Substitutions in a minibinder against a 2'-5' RNA ligase family protein

The target is a 2'-5' RNA ligase family protein from Thermomonosporaceae.

Target sequence: MAYADHEQRQRLIAGLRSLVALLETRPEVPTPTFTTLTVFPPRDTDDAMRAEVDRIAAILGAEIETKSLEHGHYCAGRNFGPVRYEVAAILSAARARYDAWRSPADSLTPDSAPSKGM

Starting binder, 68 residues: DRIHIFVGSDGKKPDFFADAFVEVDKKTGLARVKVIILYKDGEPEAIHNNAKNKKEGIKKALEILKSL

The predicted pose of the binder on its target:
């Protein structure tokens, strides 16, 4: 998905301000205990997507999450209390599981469930 | 409990693939649930949710995956 352009960005920001105003004035409107905004860089080579995440991480003052990288997700984020903004690149390694799909037998042994079953 | 993969069972390659993550805040015990949907030819999507603890977070992740 492409990033928002200037006009789309300003409309998003205005919408968020309106939402905050509603939540402040109408306590009967429920909220979650925390929320996350996830942004994906435009799909590109792994190197290009990593560079874009690195750029945003520097702005956020955040480091790349090592646990996400184990699953092919190059992710960085910043918490503002219970509100989180994050950027995540889905690298080719993560898609390799999809590309390796061939039959139900291949899908019955999820390689990415390392410590706990569900 | 960071990864759960949704996979199709009809013998055909599915149109999407999903990774589910459940991360527990050690201080509060609250769980963050994130499901990343990887479409064959589209942009990825994220579904976020939360739960009161790890066990409920895993249950929520499974419910989300079943709804796809």
């Amino acid at each position: 998905m492409a990033y928002a352009d200037h006009e789309q960005r300003q409309r998003l920001i205005a919408g968020l301000r309106s939402l905050v105003a509603l939540l402040e004035t109408r306590p009967e409107v429920p909220t979650p205990t925390f929320t996350t905004l996830t942004v994906f860089p435009p799909r590109d080579t792994d190197d290009a997507m990593r560079a874009e995440v690195d750029r945003i991480a520097a702005i956020l003052g955040a480091e790349i999450e090592t646990k996400s990288l184990e699953h092919g997700h190059y992710c960085a984020g910043r918490n503002f209390g219970p509100v989180r903004y994050e950027v995540a690149a889905i690298l080719s390694a993560a898609r390799a599981r999809y590309d390796a799909w061939r039959s139900p037998a291949d899908s019955l042994t999820p390689d990415s469930a390392p410590s706990k079953g569900m | 409990d960071r990864i759960h993969i949704f996979v199709g069972s009809d013998g055909k390659k599915p149109d999407f693939f999903a990774d589910a993550f459940v991360e527990v805040d050690k201080k509060t015990g609250l769980a963050r649930v994130k499901v990343i949907i990887l479409y064959k030819d589209g942009e990825p999507e994220a579904i976020h949710n939360n739960a009161k603890n790890k066990k409920e977070g895993i249950k929520k992740a499974l419910e989300i995956l079943k709804s796809l």

All structures and outcomes described here were computed, and none was measured in a laboratory.

1. The first variant combined R32E and P44W. Binder R32, on strand 3, had rested against target F34 and hydrogen-bonded to target T36, while P44, in the following loop, had lain against target F40 and I90. The modelled interface deteriorated sharply, and the starting design was retained. The variant could not be placed reliably on the target. Either the charge reversal or the replacement of a compact proline with a bulky indole could have been responsible.

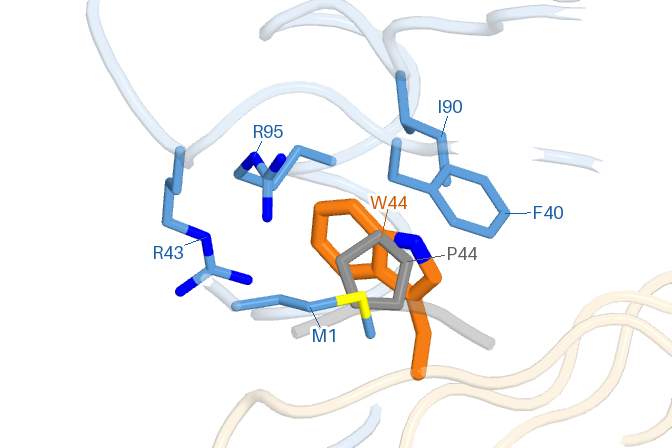
P44W near target M1, F40, R43, I90 and R95, with the old side chain gray, the new one orange and target residues blue. Dashes in these pictures mark polar contacts in a single prediction; only those that persist from model to model count as bonds in the text.

2. R2Q, D15L and K34N were applied to the starting design. On strand 1, binder R2 had contacted target K67 and hydrogen-bonded to S68. Loop residue D15 had grazed target Y98, and K34, on strand 3, had formed a salt bridge with target E86. The set was predicted to diminish binding and was dropped. Again no dependable binding arrangement emerged. Asparagine is too short and lacks the charge to replace lysine in that salt bridge, a plausible cost, though not an isolated one.

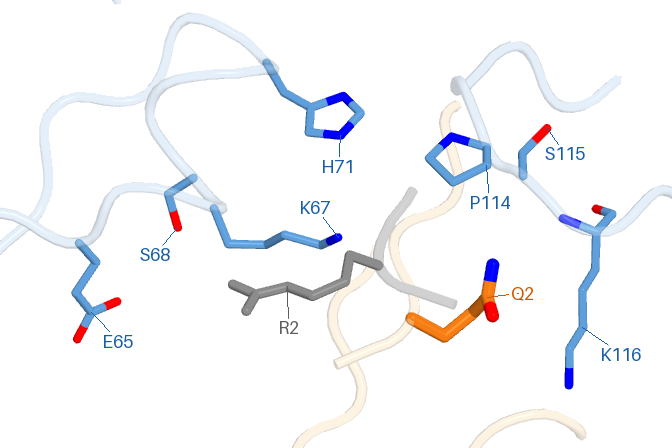
R2Q beside target K67, S68 and H71.

3. The next variant paired R2L, at the arginine beside target K67 and S68, with E43D. Binder E43, in a loop, had touched target M1 and hydrogen-bonded to its backbone. The pair was computed to be favorable, giving a new best design so far. L2 kept the contact with K67 without the bond to S68, and D43 engaged M1 as the glutamate had. Removing a positive charge beside a target lysine may have helped, as may shortening the acidic side chain.

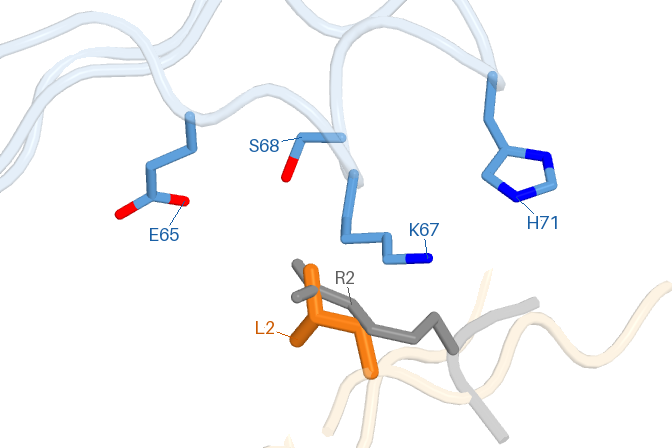
R2L with target E65, K67, S68 and H71.

4. V7K and G8P altered the end of strand 1 and the adjoining loop, where neither original residue had consistently touched the target. The modelled interface improved, and both substitutions were carried forward. P8 settled against target W101, and binder D15 gained a hydrogen bond to target Y98, while K7 found no lasting partner. Proline can both stiffen a loop and lie against an aromatic ring, which offers a likely explanation, although a contribution from K7 could not be excluded.

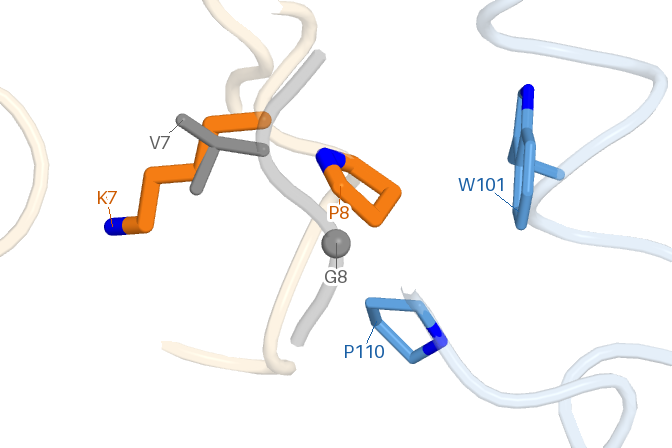
G8P and V7K near target W101 and P110, with the old binder superimposed on the new pose.

5. On strand 4, H48L and N50L replaced polar residues with leucine. Binder H48 had contacted target T36 and hydrogen-bonded to T38, and N50 had lain against target F34 while bonding to its backbone. This variant was computed to be unfavorable and was set aside. Both leucines touched F34, and L48 still reached T36, but the hydrogen bonds disappeared. The binder shifted, and its A46 left target F40. Polar groups probably held this strand in position in a way that nonpolar contact could not.

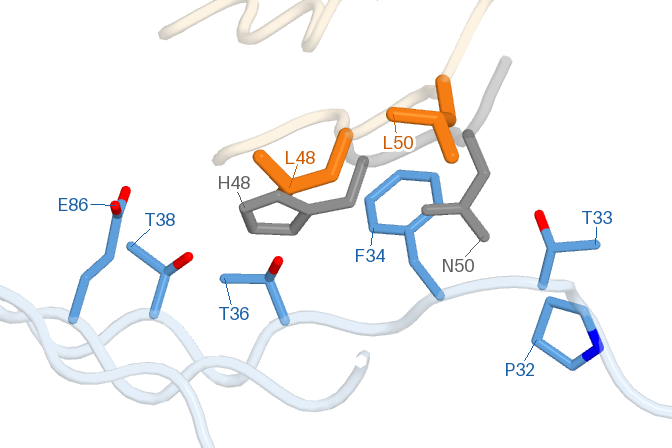
H48L and N50L with target T33, F34, T36 and T38.

6. H4F and S9P were then introduced. Binder H4, on strand 1, had touched and hydrogen-bonded to target H71, whereas loop residue S9 had made no persistent contact. Together they were predicted to boost binding, and the variant became the best design so far. F4 lay against target H71 and R97, and P9 against target Y98 and W101. The added ring contacts apparently outweighed both the lost hydrogen bond and a new approach of binder R32 to the similarly charged target R84.

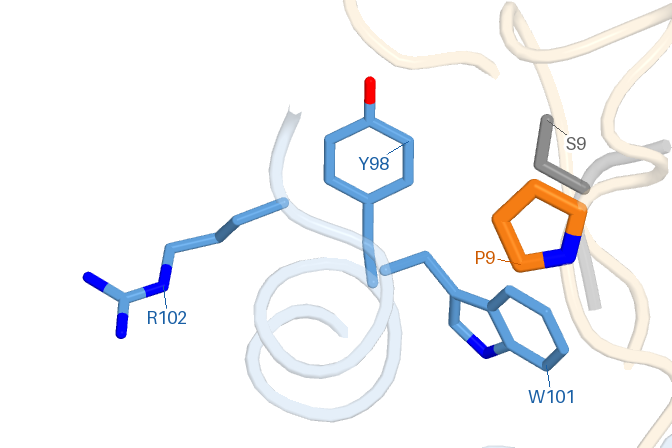
S9P with target Y98, W101 and R102.

7. F4L and K7F both fell on strand 1, where binder F4 had contacted target H71 and R97 and K7 had lacked a regular partner. The modelled interface deteriorated, so neither was kept. Neither L4 nor F7 held a contact with the target. Binder F21 also lost target H71, F6 lost target R97, and P9 lost target Y98. Leucine may have lacked the reach and flat face with which phenylalanine supported this region.

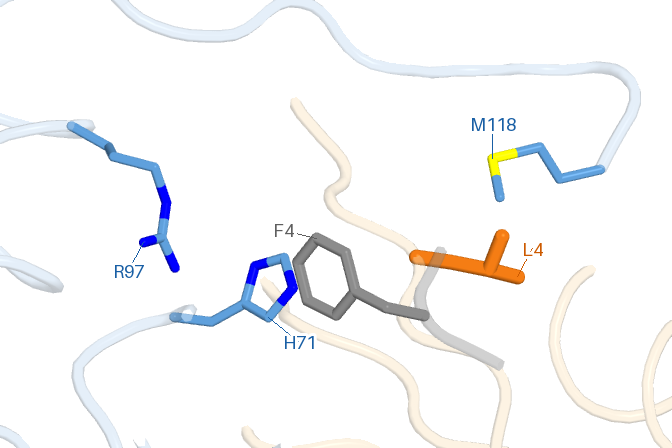
F4L near target H71, R97 and M118.

8. P8R was combined with F21L. Binder P8 had rested on target W101, and F21, on strand 2, on target H71 and H73. The combination was predicted to diminish binding greatly and was discarded. R8 still touched W101, but L21 retained only H73. The binder moved, separating its P9 from target Y98 and its F17 from target R95. A looser loop and the loss of an aromatic ring spanning the histidines were both plausible causes.

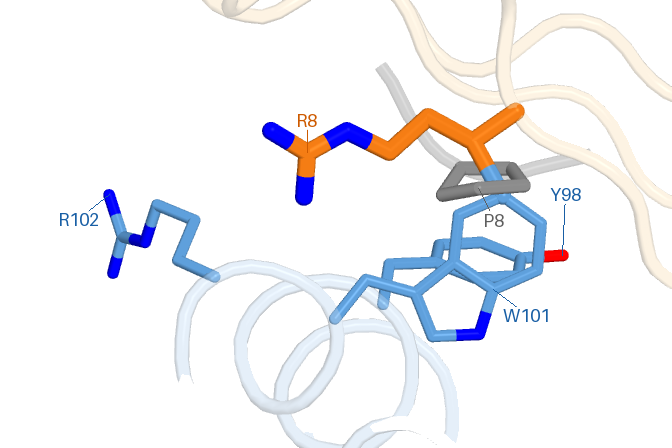
P8R near target Y98, W101 and R102, with the old binder superimposed on the new pose.

9. L2R and K7V restored starting residues, and N50D accompanied them. Binder L2 had touched target K67, K7 had been without a stable contact, and N50 had contacted target F34 and bonded to its backbone. The result was computed to be strongly unfavorable and was not retained. In a shifted pose, R2 met target H71 and formed a salt bridge with D111, but also approached the positive R97. V7 touched target W101, and D50 bonded to the backbone of target T33 and F34. Binder F4, F6 and P8 meanwhile lost target H71, R97 and W101, respectively, suggesting that the new contacts came at the expense of more useful ones.

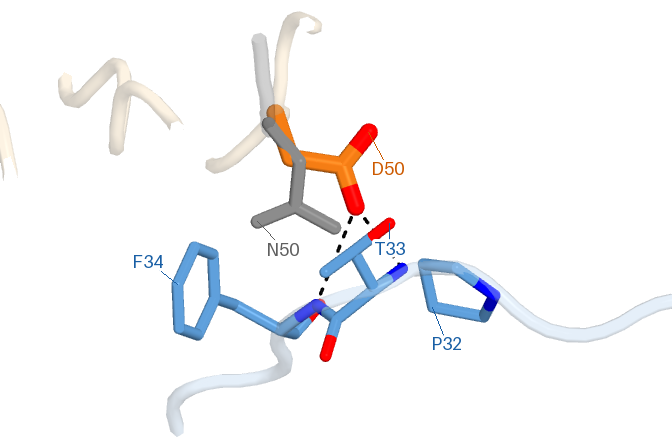
N50D with target P32, T33 and F34.

10. P9M was tested with L65I. Binder P9 had lain against target Y98 and W101, while L65, in the helix, had not engaged the target. Binding was predicted to diminish, and the best design so far stood. M9 only brushed target P104, and I65 remained out of contact. Binder K13 gained contacts with target Y98 and D99, but P8 lost target W101, and F4 and F21 lost target H71. Proline's constraint on the loop may therefore have mattered more than hydrophobicity alone.

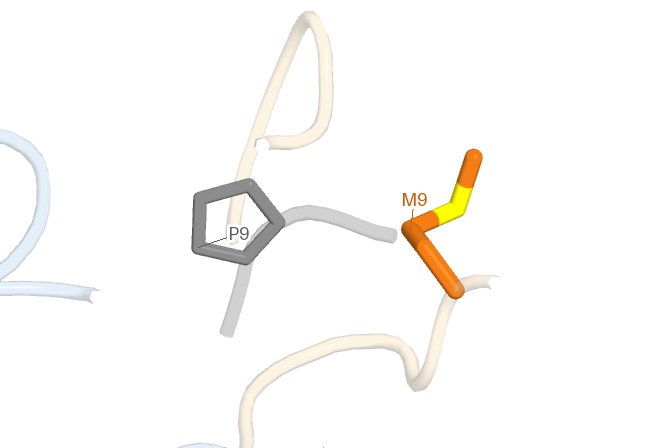
P9M with the old binder superimposed on the new pose and no target residue near enough to be drawn.

11. I36Y and P44A changed strand 3 and the loop after it. Binder I36 had contacted target F40 and H73, and P44 had contacted target F40 and I90. The modelled interface deteriorated markedly, and both substitutions were rejected. Y36 kept the old partners, added target A88 and I90, and hydrogen-bonded to target E86. A44, however, lost I90, and binder K40 lost its backbone hydrogen bond to target R43. The tyrosine's extra contacts did not rescue the variant, perhaps because the loop depended on proline or because the larger ring crowded the site.

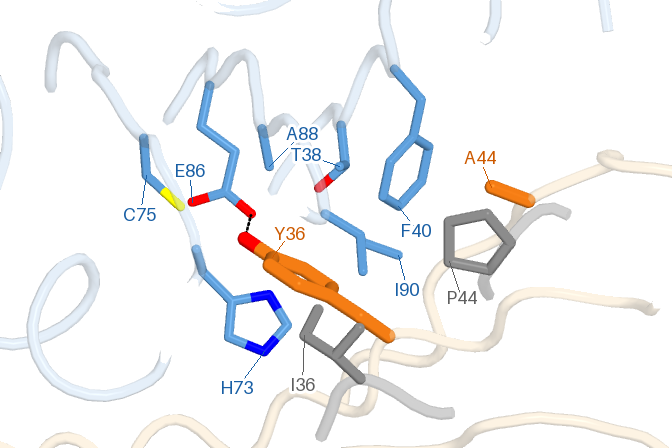
I36Y and P44A with target F40, H73, E86, A88 and I90.

12. P8H and P44Y placed aromatic residues where binder prolines had touched the target, P8 at W101 and P44 at F40 and I90. This pair was computed to be highly unfavorable and was abandoned. H8 scarcely reached W101, although Y44 preserved the old contacts and added target M1. Binder P9 and K40 lost target Y98, and K40 also lost its backbone bond to target R43. As in the earlier replacements at these positions, the prolines' influence on loop shape may have been what was missing.

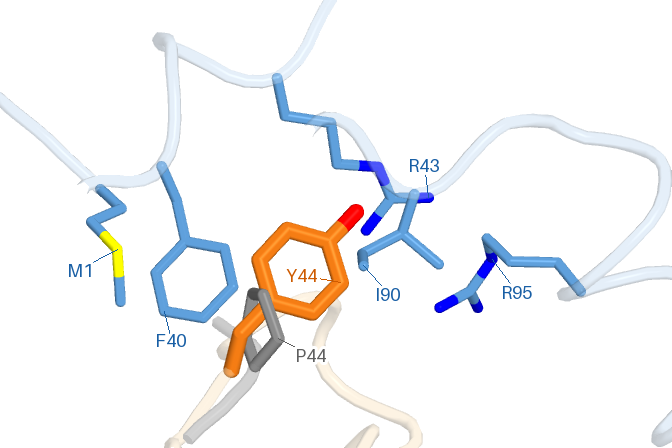
P44Y with target M1, F40, R43, I90 and R95.

13. K7E was paired with D19M. Binder K7 had no settled contact, whereas D19, on strand 2, had touched and hydrogen-bonded to target H73 and formed a salt bridge with target R97. A large drop in binding was predicted, and the variant went no further. M19 lay against H73 and Y98 without either polar interaction, and E7 just reached target R102. The binder shifted, with L2, F4 and F6 losing target K67, H71 and R97, respectively. The aspartate had probably served as an anchor, though the charge reversal at position 7 may also have contributed.

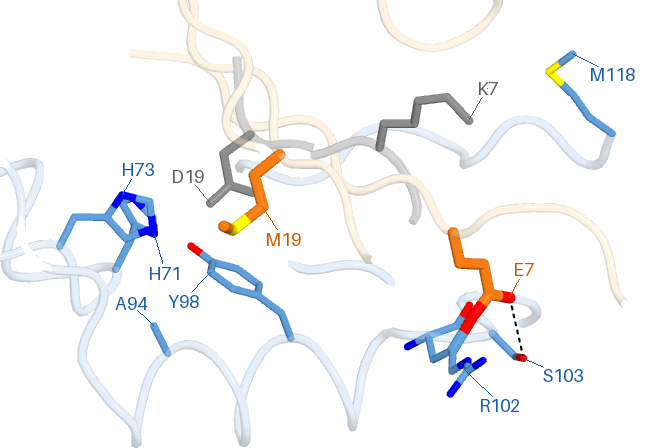
D19M and K7E with target H71, H73, Y98 and R102.

14. L2E and I5L on strand 1 were combined with F16L on strand 2. Binder L2 had contacted target K67, while I5 and F16 had no sustained role at the interface. The modelled interface improved, and this became the best design so far. E2 stayed against K67, and neither new leucine engaged the target. Binder F6 and P8 gained target Y98, as did the backbone of A18 through a hydrogen bond, while F6 left target R97 and K40 left Y98. Glutamate may have suited the nearby lysine, although no salt bridge was seen, or the leucines may have subtly adjusted the sheet.

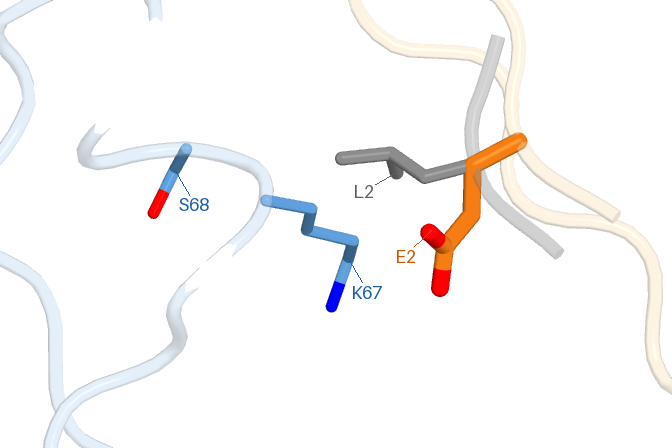
L2E with target K67 and S68.

15. E2R, P9S and D43E each reinstated a starting residue. Binder E2 had touched target K67, P9 had lain against target Y98, W101 and R102, and D43 had contacted target M1 and bonded to its backbone. The reversions were predicted to diminish binding substantially and were not adopted. E43 preserved the M1 interactions, but R2 and S9 held no contact. As the pose shifted, binder K13 took the place of P8 against target Y98 and W101, and F4 lost target H71. These changes pointed toward positions 2 and 9 without distinguishing between them.

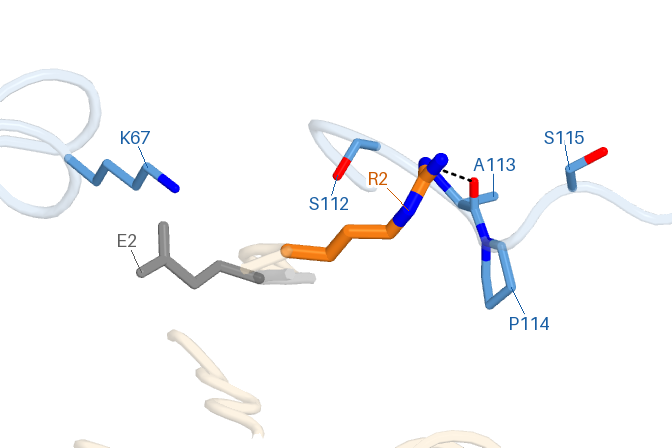
E2R near target K67, P114 and S115.

16. L5M on strand 1 and L62E in the helix replaced binder leucines that had not steadily touched the target. The pair was computed to be unfavorable and was left out. Neither new residue made a lasting contact, and binder L30 gained one with target F34, so the contacts did not explain the result. An effect on the binder's own packing was possible.

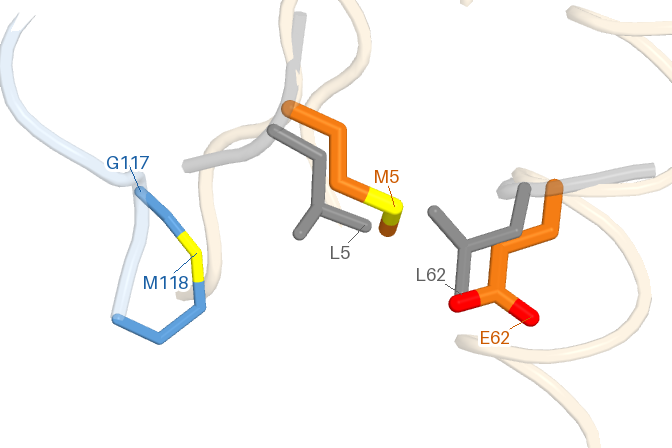
L5M and L62E with target G117 and M118.

The best design overall was variant 14, which carried R2E, H4F, I5L, V7K, G8P, S9P, F16L and E43D. Its interface was modelled with confidence, and it was predicted to bind far better than the starting design.

Final binder sequence: DEIFLFKPPDGKKPDLFADAFVEVDKKTGLARVKVIILYKDGDPEAIHNNAKNKKEGIKKALEILKSL

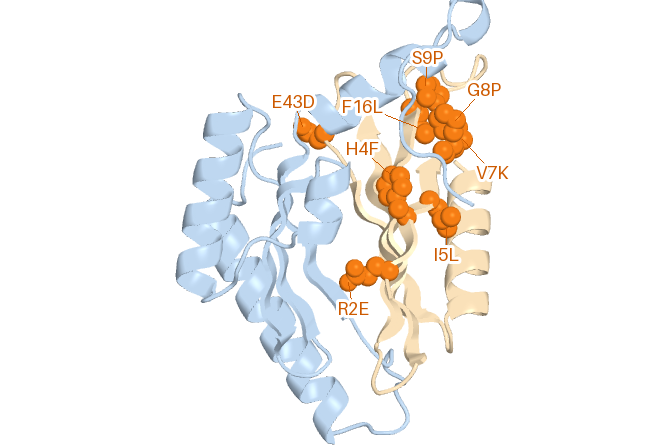
The final complex, with the target pale blue, the binder pale orange and side chains that differ from the start shown as orange spheres.

Because substitutions always came in groups, the preferences at single positions remain inferences. The predictions favored rings against the target's rings: binder prolines at 8 and 9, alongside F6, against target Y98 and W101; phenylalanines at 4 and 21 against target H71; and proline at 44, near I36, against target F40. They also favored keeping polar anchors, namely aspartate at binder position 19 for target H73 and R97, lysine at 34 for target E86, and hydrogen-bonding residues at 48 and 50 for target T38 and the F34 backbone. Beside target K67, leucine or glutamate at position 2 appeared in better designs than arginine did.

The predictions argued against replacing the loop prolines, reducing the phenylalanines at 4 and 21 to leucine, or exchanging polar anchors for hydrophobic side chains. They also advised caution at positions without direct contacts, since every variant that replaced binder K7 fared worse, as did the one that changed L5 and L62.